# Fitting a minibinder to a Chromatiaceae peptidase domain

How does a small protein grip a surface that mixes oily side chains, charged groups and the exposed backbone of a strand? Covering the oily parts releases water, but each polar group buried along the way needs a new partner. That is the problem posed by our target, a peptidase S24/S26A/S26B/S26C domain-containing protein from Chromatiaceae.

Here is the target: MKLHHQQAVLGPDGCLAAALDDGEQVVLRVTGDCMTPDLQDRAKVRVARSRLFVPGDVVAFYSVHQHRLMMHRFLGYVRSHGQWKLMTMADRGVRPDPLVAWPGVLGRVVAQSDRAYQVAPGKRLLAVGRYIVFCSRLLARHR

And here is the starting binder, 91 residues long and mostly helical: MKKEKEVDIDEVNEILSIIHKILNSDESLDERMEMFYELLKKMPGNIQAFLFYIFFSRIREREERGDPKRGKEIEKALTKMYRRLLKKRKQ

Folding the sequences together gives this model.
Amino acid sequence: MKLHHQQAVLGPDGCLAAALDDGEQVVLRVTGDCMTPDLQDRAKVRVARSRLFVPGDVVAFYSVHQHRLMMHRFLGYVRSHGQWKLMTMADRGVRPDPLVAWPGVLGRVVAQSDRAYQVAPGKRLLAVGRYIVFCSRLLARHR
Amino acid sequence: MKKEKEVDIDEVNEILSIIHKILNSDESLDERMEMFYELLKKMPGNIQAFLFYIFFSRIREREERGDPKRGKEIEKALTKMYRRLLKKRKQ
Repeated sequence: MKLHHQQAVLGPDGCLAAALDDGEQVVLRVTGDCMTPDLQDRAKVRVARSRLFVPGDVVAFYSVHQHRLMMHRFLGYVRSHGQWKLMTMADRGVRPDPLVAWPGVLGRVVAQSDRAYQVAPGKRLLAVGRYIVFCSRLLARHR
Repeated sequence: MKKEKEVDIDEVNEILSIIHKILNSDESLDERMEMFYELLKKMPGNIQAFLFYIFFSRIREREERGDPKRGKEIEKALTKMYRRLLKKRKQ
């Protein structure tokens, strides 16, 4: 008896699981200068789905506030309303983005222009420093 | 020939804007799902999955605050539409 691909009708949760398992990489052309000089306008970047990020990674995510796909520097995880969320920030920005819920994360940049994307140690240290500063500000503003 | 599809971020963002408008339109549910299908079928599978996941999650959030019966109806329609995309990718 030959094994066949599953033909069972997927329910809503089954479709969500299947969507998460569609983990091929995507090549995106970046627009804008919010991540210059690391990511130049119109650069081709490869984004891979990832379940764990390290400060300094560049993540592609859906912005709920701007209703668009964005690509910014990951600073760290923040616990908010019982869920872990991502704090991100444009390299050229002055404030972190609104916290990113996990469903909105596409992945991290793994290559730029056919070369492996390597995050300079200084960028990672800066991301950690920013994370500490902004998390401290969040705690001070919430009772 | 390589079949790796490059996708412009502006192209994805245009589709996100159109989908957002369709979700809030007065069109019938079936018509809206057909419009979603036609837009998403042009995208690579991982982008299709990403877009489906975002909108499904957003509808679940609205369902909790608003009309759960309406929300469930839309969830079923989106799930059916995504099954069509999955079936097309196997062809």

Every structure and outcome here is computed rather than measured, with each mutation judged from a prediction of the complex. Each variant is compared with the parent sequence, meaning the best design so far. Mutations are always in the binder, and target residues are identified as such.

## 1. Tyr53Phe

We begin in helix 3, where Tyr53 lies against target Leu16, Leu20 and Pro103. Phenylalanine keeps the ring and drops the hydroxyl.

The variant ranks lower. The hydroxyl may matter in this setting, but the binder cannot be placed reliably, so we cannot see why.

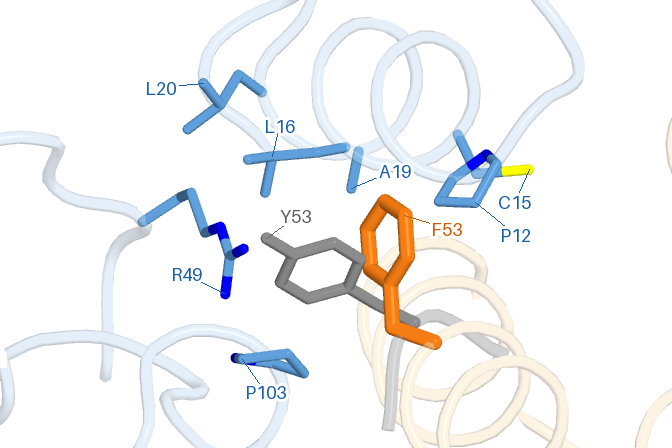
Tyr53Phe near target Leu16, Leu20 and Pro103, with the old side chain in gray, the new one in orange and target residues in blue. Dashes in these pictures mark polar contacts in a single prediction; the text follows the consensus of the predictions, so the two can differ.

## 2. Ile9Glu

Ile9, in helix 1, touches target Val30 and Leu69, while its backbone hydrogen-bonds to that of target Arg29.

Glutamate is strongly disfavored by the calculation. No trustworthy arrangement emerges, though a charge among these nonpolar neighbors is plausibly costly.

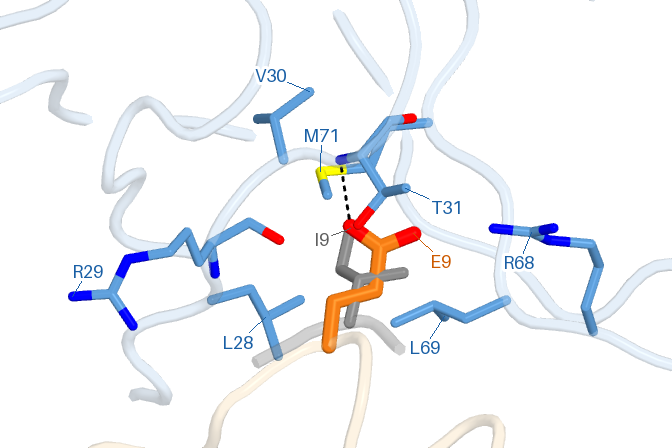
Ile9Glu beside target Arg29, Val30 and Leu69.

## 3. Asp8Tyr

Next door, on the binder's strand, Asp8 forms a salt bridge with target Arg42.

With tyrosine there, the design is predicted to bind worse. Its placement is uncertain, but losing the charge pair is a reasonable explanation.

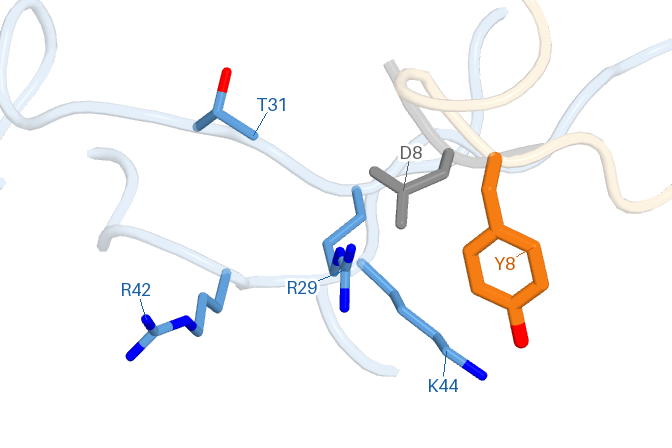
Asp8Tyr with target Arg29, Arg42 and Lys44.

## 4. Phe50Trp

Phe50 projects from helix 3 among target Tyr62, Leu69, Gly104, Val105 and Leu106. Tryptophan is larger and carries a ring NH.

This variant ranks higher and becomes the parent sequence. Trp50 keeps most of those neighbors and hydrogen-bonds to the backbone of target Gly104. The broader ring and new bond probably outweigh contacts lost elsewhere, including the hydrogen bond from binder Tyr82 to target Asp22.

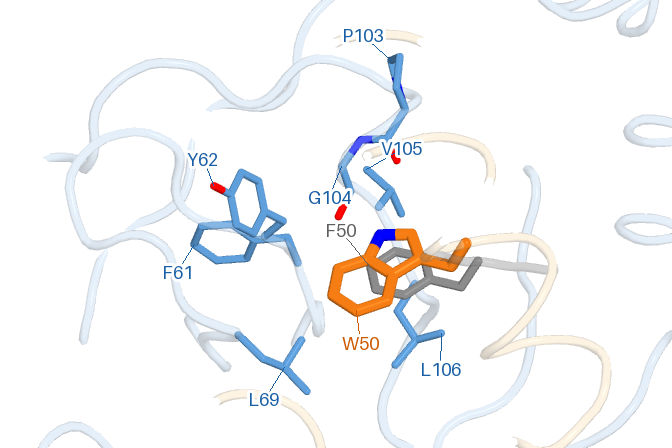
Phe50Trp among target Tyr62, Leu69, Gly104 and Leu106.

## 5. Arg60Tyr

Arg60, farther along helix 3, pairs with target Asp13 in the starting design but has no consistent partner in the parent sequence.

Tyrosine ranks worse. It finds no lasting partner either, and binder Arg89 loses its salt bridge to target Asp22. The local contacts do not explain the result.

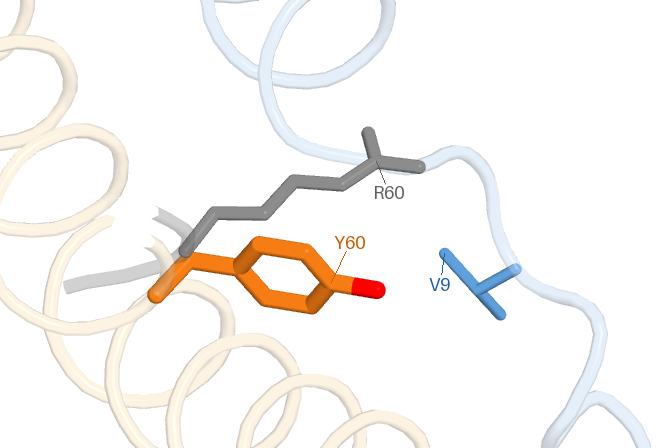
Arg60Tyr with target Val9.

## 6. Gly45Ser

Gly45, early in helix 3, only grazes target Glu24. Serine adds a small polar side chain.

The calculation disfavors it, even though Ser45 hydrogen-bonds to that glutamate. Perhaps the bond does not repay the cost of displacing water, or the backbone here prefers glycine.

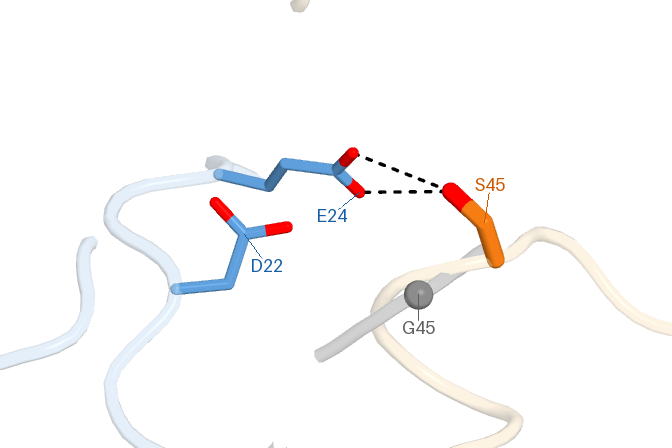
Gly45Ser near target Asp22 and Glu24.

## 7. Glu4Phe

Glu4, in a loop before the binder's strand, touches target Val27 and forms a salt bridge with target Arg46.

The phenylalanine variant ranks lower. Its ring rests against target Gln25, Val27 and Arg46, but the charge pair is gone, as are the backbone bonds from binder Val7 and Ile9 to target Arg29. The salt bridge may help hold the strand in line.

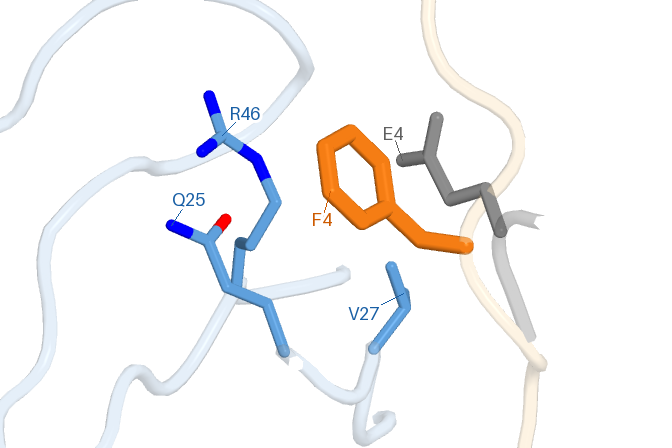
Glu4Phe beside target Gln25, Val27 and Arg46.

## 8. Ile9Met + Trp50Tyr + Glu75His

Now three positions change together. Ile9 contacts target Arg29, Val30 and Leu69, Trp50 fills the patch around target Gly104, and Glu75 in helix 4 touches target Pro12.

The combination is predicted to bind worse. Yet Met9 reaches additional residues, Tyr50 hydrogen-bonds to the target backbone at Tyr62 and Gly104, and His75 does so at target Leu10. More contacts need not mean a better fit, and we cannot assign the loss to one mutation.

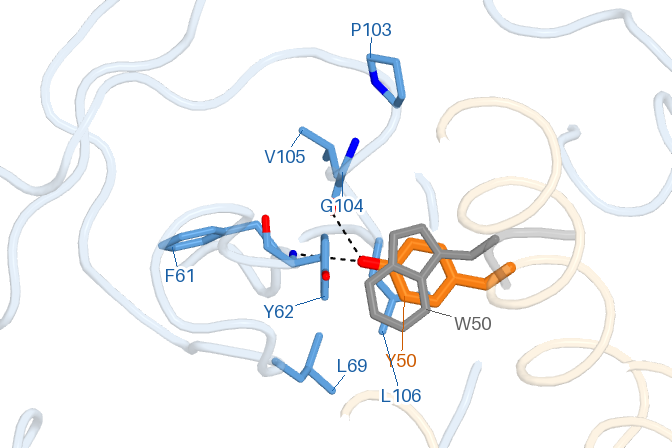
Trp50Tyr among target Tyr62, Leu69, Gly104 and Leu106.

## 9. Ile54Val

Ile54, a helical turn beyond Trp50, leans on target Tyr62. Valine is shorter by one carbon.

The variant ranks far better, so Val54 joins Trp50 in the parent sequence. Valine still touches the tyrosine, and binder Asn13 regains side-by-side contact with target Leu69. Less bulk may let the helices settle more comfortably, although these modest changes hardly explain so large a gain.

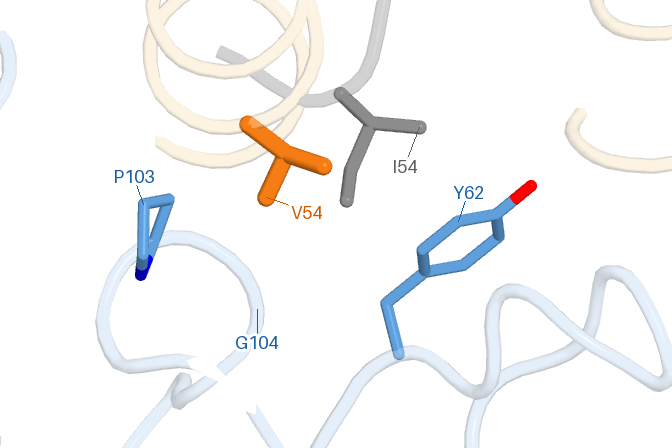
Ile54Val near target Tyr62, Pro103 and Gly104.

## 10. Ile9Glu + Asn46Leu + Trp50Leu

Ile9 sits by target Val30 and Leu69. Asn46, in helix 3, hydrogen-bonds to the backbone of target Gln25 and touches target Val26. Trp50 now contacts target Tyr62, Leu69 and Leu106.

Replacing all three ranks far lower. The binder shifts, Glu9 gives up the nonpolar contacts and bonds to the backbone of target Thr31, Leu46 lacks asparagine's hydrogen bond, and Leu50 misses target Leu69. Glu9 is a suspect, given variant 2, but any of them could contribute.

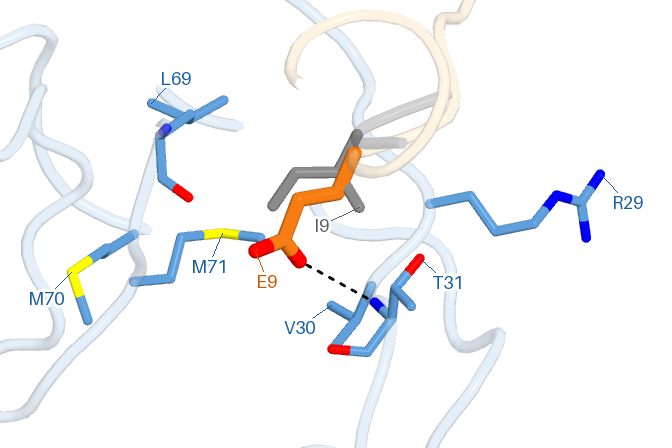
Ile9Glu with target Arg29, Val30, Thr31 and Leu69.

## 11. Tyr53Thr

We return to Tyr53, whose ring spans target Leu16, Leu20 and Pro103, and substitute the much smaller threonine.

Predicted binding is far worse. Thr53 reaches only the proline, the binder moves, and its Val7 and Ile9 lose their backbone bonds to target Arg29. The ring seems to brace the parent sequence in its orientation.

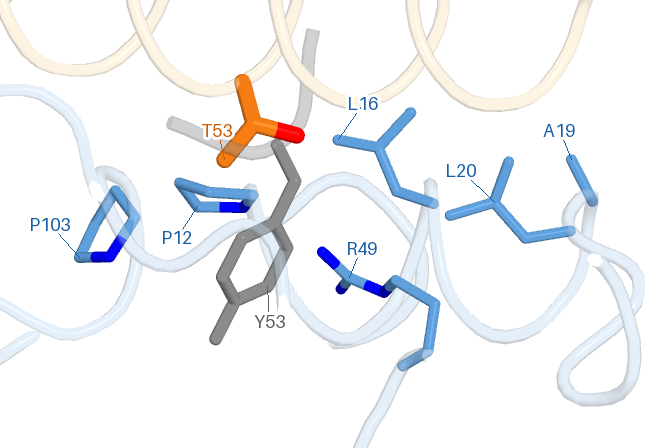
Tyr53Thr near target Leu16, Leu20 and Pro103.

## 12. Asn46Gln

Asn46 offers its amide to the backbone of target Gln25 and rests on target Val26. Glutamine carries the same amide one carbon farther out.

This is strongly disfavored by the calculation. Gln46 touches target Glu24, Val26 and Leu106 without making that hydrogen bond, and the binder shifts, its Phe52 leaving target Leu16 and Ala19. In this background, the amide's reach appears to matter.

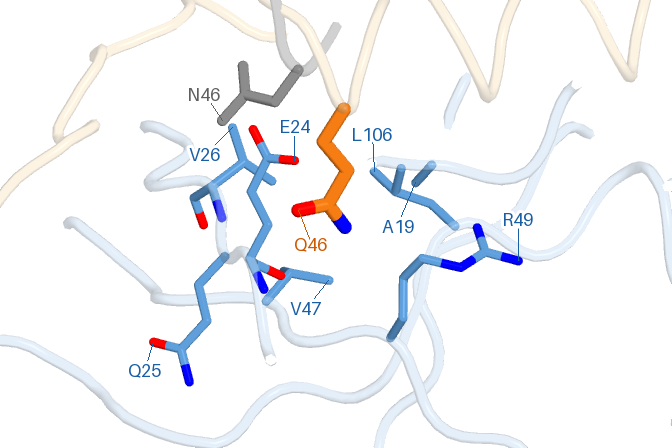
Asn46Gln with target Glu24, Gln25, Val26 and Leu106.

## 13. Asn13Asp + Ala49Leu + Arg83Val

Asn13, in helix 1, touches target Arg68 and bonds to the backbone of target Leu69. Ala49, in helix 3, meets target Ala19 and Asp22. Arg83, in helix 4, touches target Val9 and bonds to the backbone of target Leu10.

The variant ranks far worse, with no dependable model of the complex. Lost hydrogen-bond donors and crowding at position 49 are both possible causes.

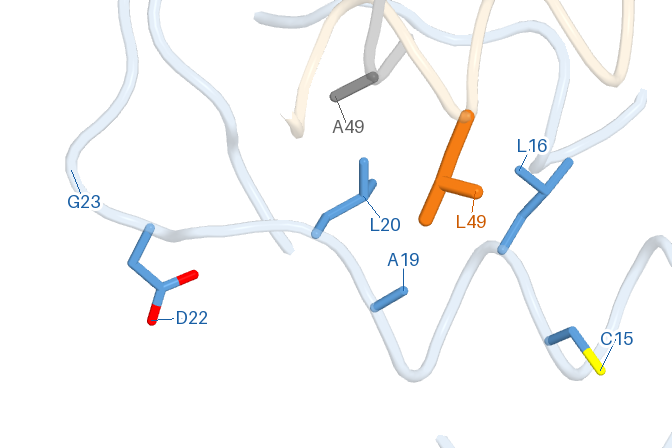
Ala49Leu near target Leu16, Ala19 and Asp22.

## 14. Ile9Leu + Arg58Tyr + Thr79Pro

Ile9 lies along target Arg29, Val30, Thr31 and Leu69. Arg58, in helix 3, hydrogen-bonds to target Tyr62 and touches target Val64, while Thr79 in helix 4 meets target Cys15.

Together, the mutations rank far lower. Leu9 keeps its backbone bond, Tyr58 retains only the valine contact, and Pro79 has no regular partner. Proline may also distort its helix, but this variant does not isolate that effect.

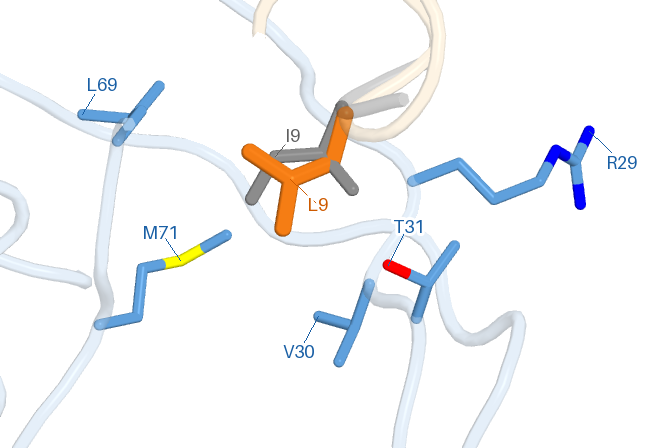
Ile9Leu beside target Arg29, Val30, Leu69 and Met71.

## 15. Asp10Arg

Asp10, in helix 1, hydrogen-bonds to target Thr31. Arginine lengthens the side chain and reverses its charge.

The design is predicted to bind worse. Arg10 merely brushes the threonine, and binder Trp50 loses contact with target Tyr62. A short acid probably suits this spot better, especially with target arginines nearby.

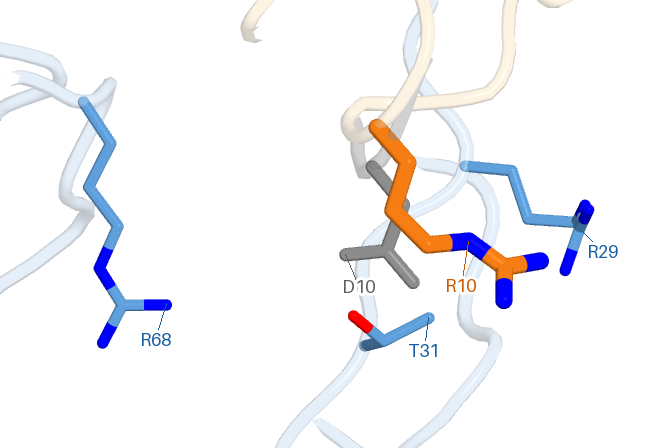
Asp10Arg with target Arg29, Thr31 and Arg68.

## 16. Ala49Gly

Ala49 nestles against target Ala19 and Asp22. Glycine removes its methyl group.

The calculation disfavors this strongly. Gly49 only skims target Leu16 and Ala19, and binder Asn46 and Phe52 lose contacts too. The methyl likely fills a small space, and glycine's flexibility may also weaken the helix.

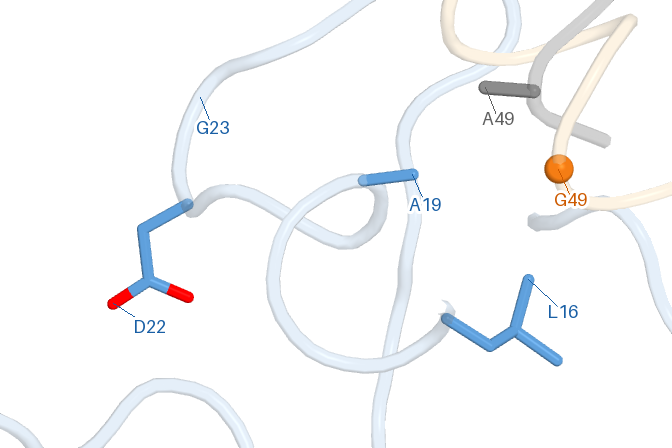
Ala49Gly near target Leu16, Ala19 and Asp22.

## 17. Asn46Gln + Tyr53Thr + Arg70Tyr

Asn46 bonds to the backbone of target Gln25, and Tyr53 covers target Leu16, Leu20 and Pro103. Arg70 sits in a binder loop without a consistent target partner.

This variant ranks higher, and all three mutations are kept. The binder shifts: Gln46 now hydrogen-bonds to the backbone of target Val26, Thr53 touches target Pro103, and the backbone of binder Gly45 bonds to target Asp22. Tyr70 makes no lasting contact.

Remember that Asn46Gln and Tyr53Thr each rank far worse alone. Together they may suit an orientation that neither supports separately, but we cannot separate their contribution from that of Arg70Tyr.

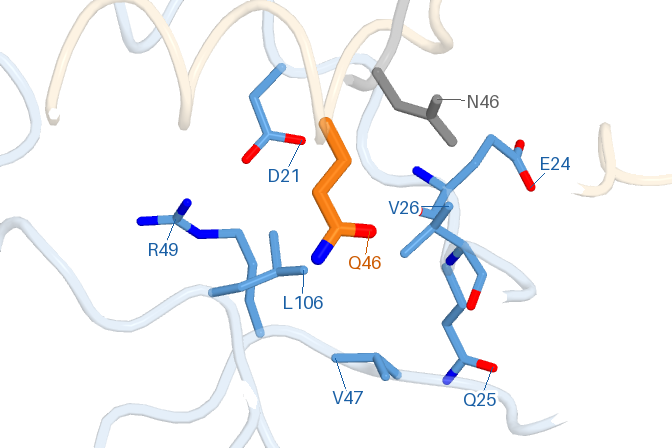
Asn46Gln with target Glu24, Gln25, Val26 and Leu106.

## What this target asks of a binder

The best design carries Asn46Gln + Phe50Trp + Tyr53Thr + Ile54Val + Arg70Tyr. It ranks far better than the start, and its interface is predicted with confidence.

Its sequence is: MKKEKEVDIDEVNEILSIIHKILNSDESLDERMEMFYELLKKMPGQIQAWLFTVFFSRIREREERGDPKYGKEIEKALTKMYRRLLKKRKQ

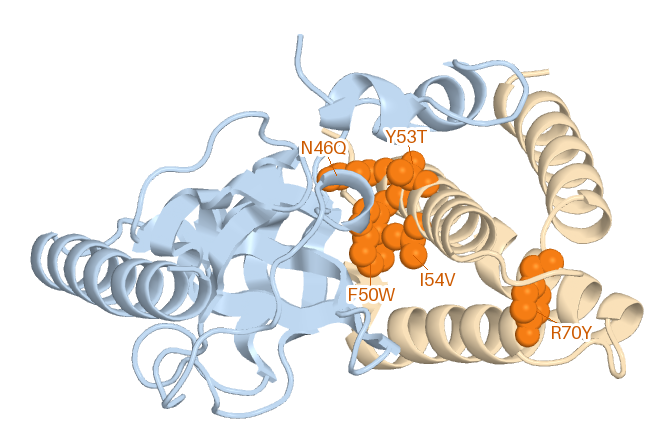
The whole final complex, with the target in pale blue, the binder in pale orange and side chains that differ from the start as orange spheres.

The predictions favor an interface centered on helix 3, with tryptophan at binder position 50 against target Tyr62, Leu69, Gly104 and Leu106, and a compact valine at 54. Nearby, they prefer glycine to serine at 45 and alanine to glycine at 49. Positions 46 and 53 are best considered together: asparagine with tyrosine suits one orientation, while glutamine with threonine, accompanied by Tyr70, ranks higher in another. There, helix 4 covers target Leu20 with Tyr82, Leu85 and Leu86.

Along the target's strand, the predictions favor backbone pairing through binder Val7, a nonpolar isoleucine at 9, and acidic side chains at 4, 8 and 10. They disfavor glutamate at 9 and trading those acids for rings or a positive charge. These preferences, like those at 45, 49, 50 and 54, come from before the final shift. Throughout, a new hydrogen bond or extra contact is no guarantee of better predicted binding, so each side chain must be judged by how the whole binder sits.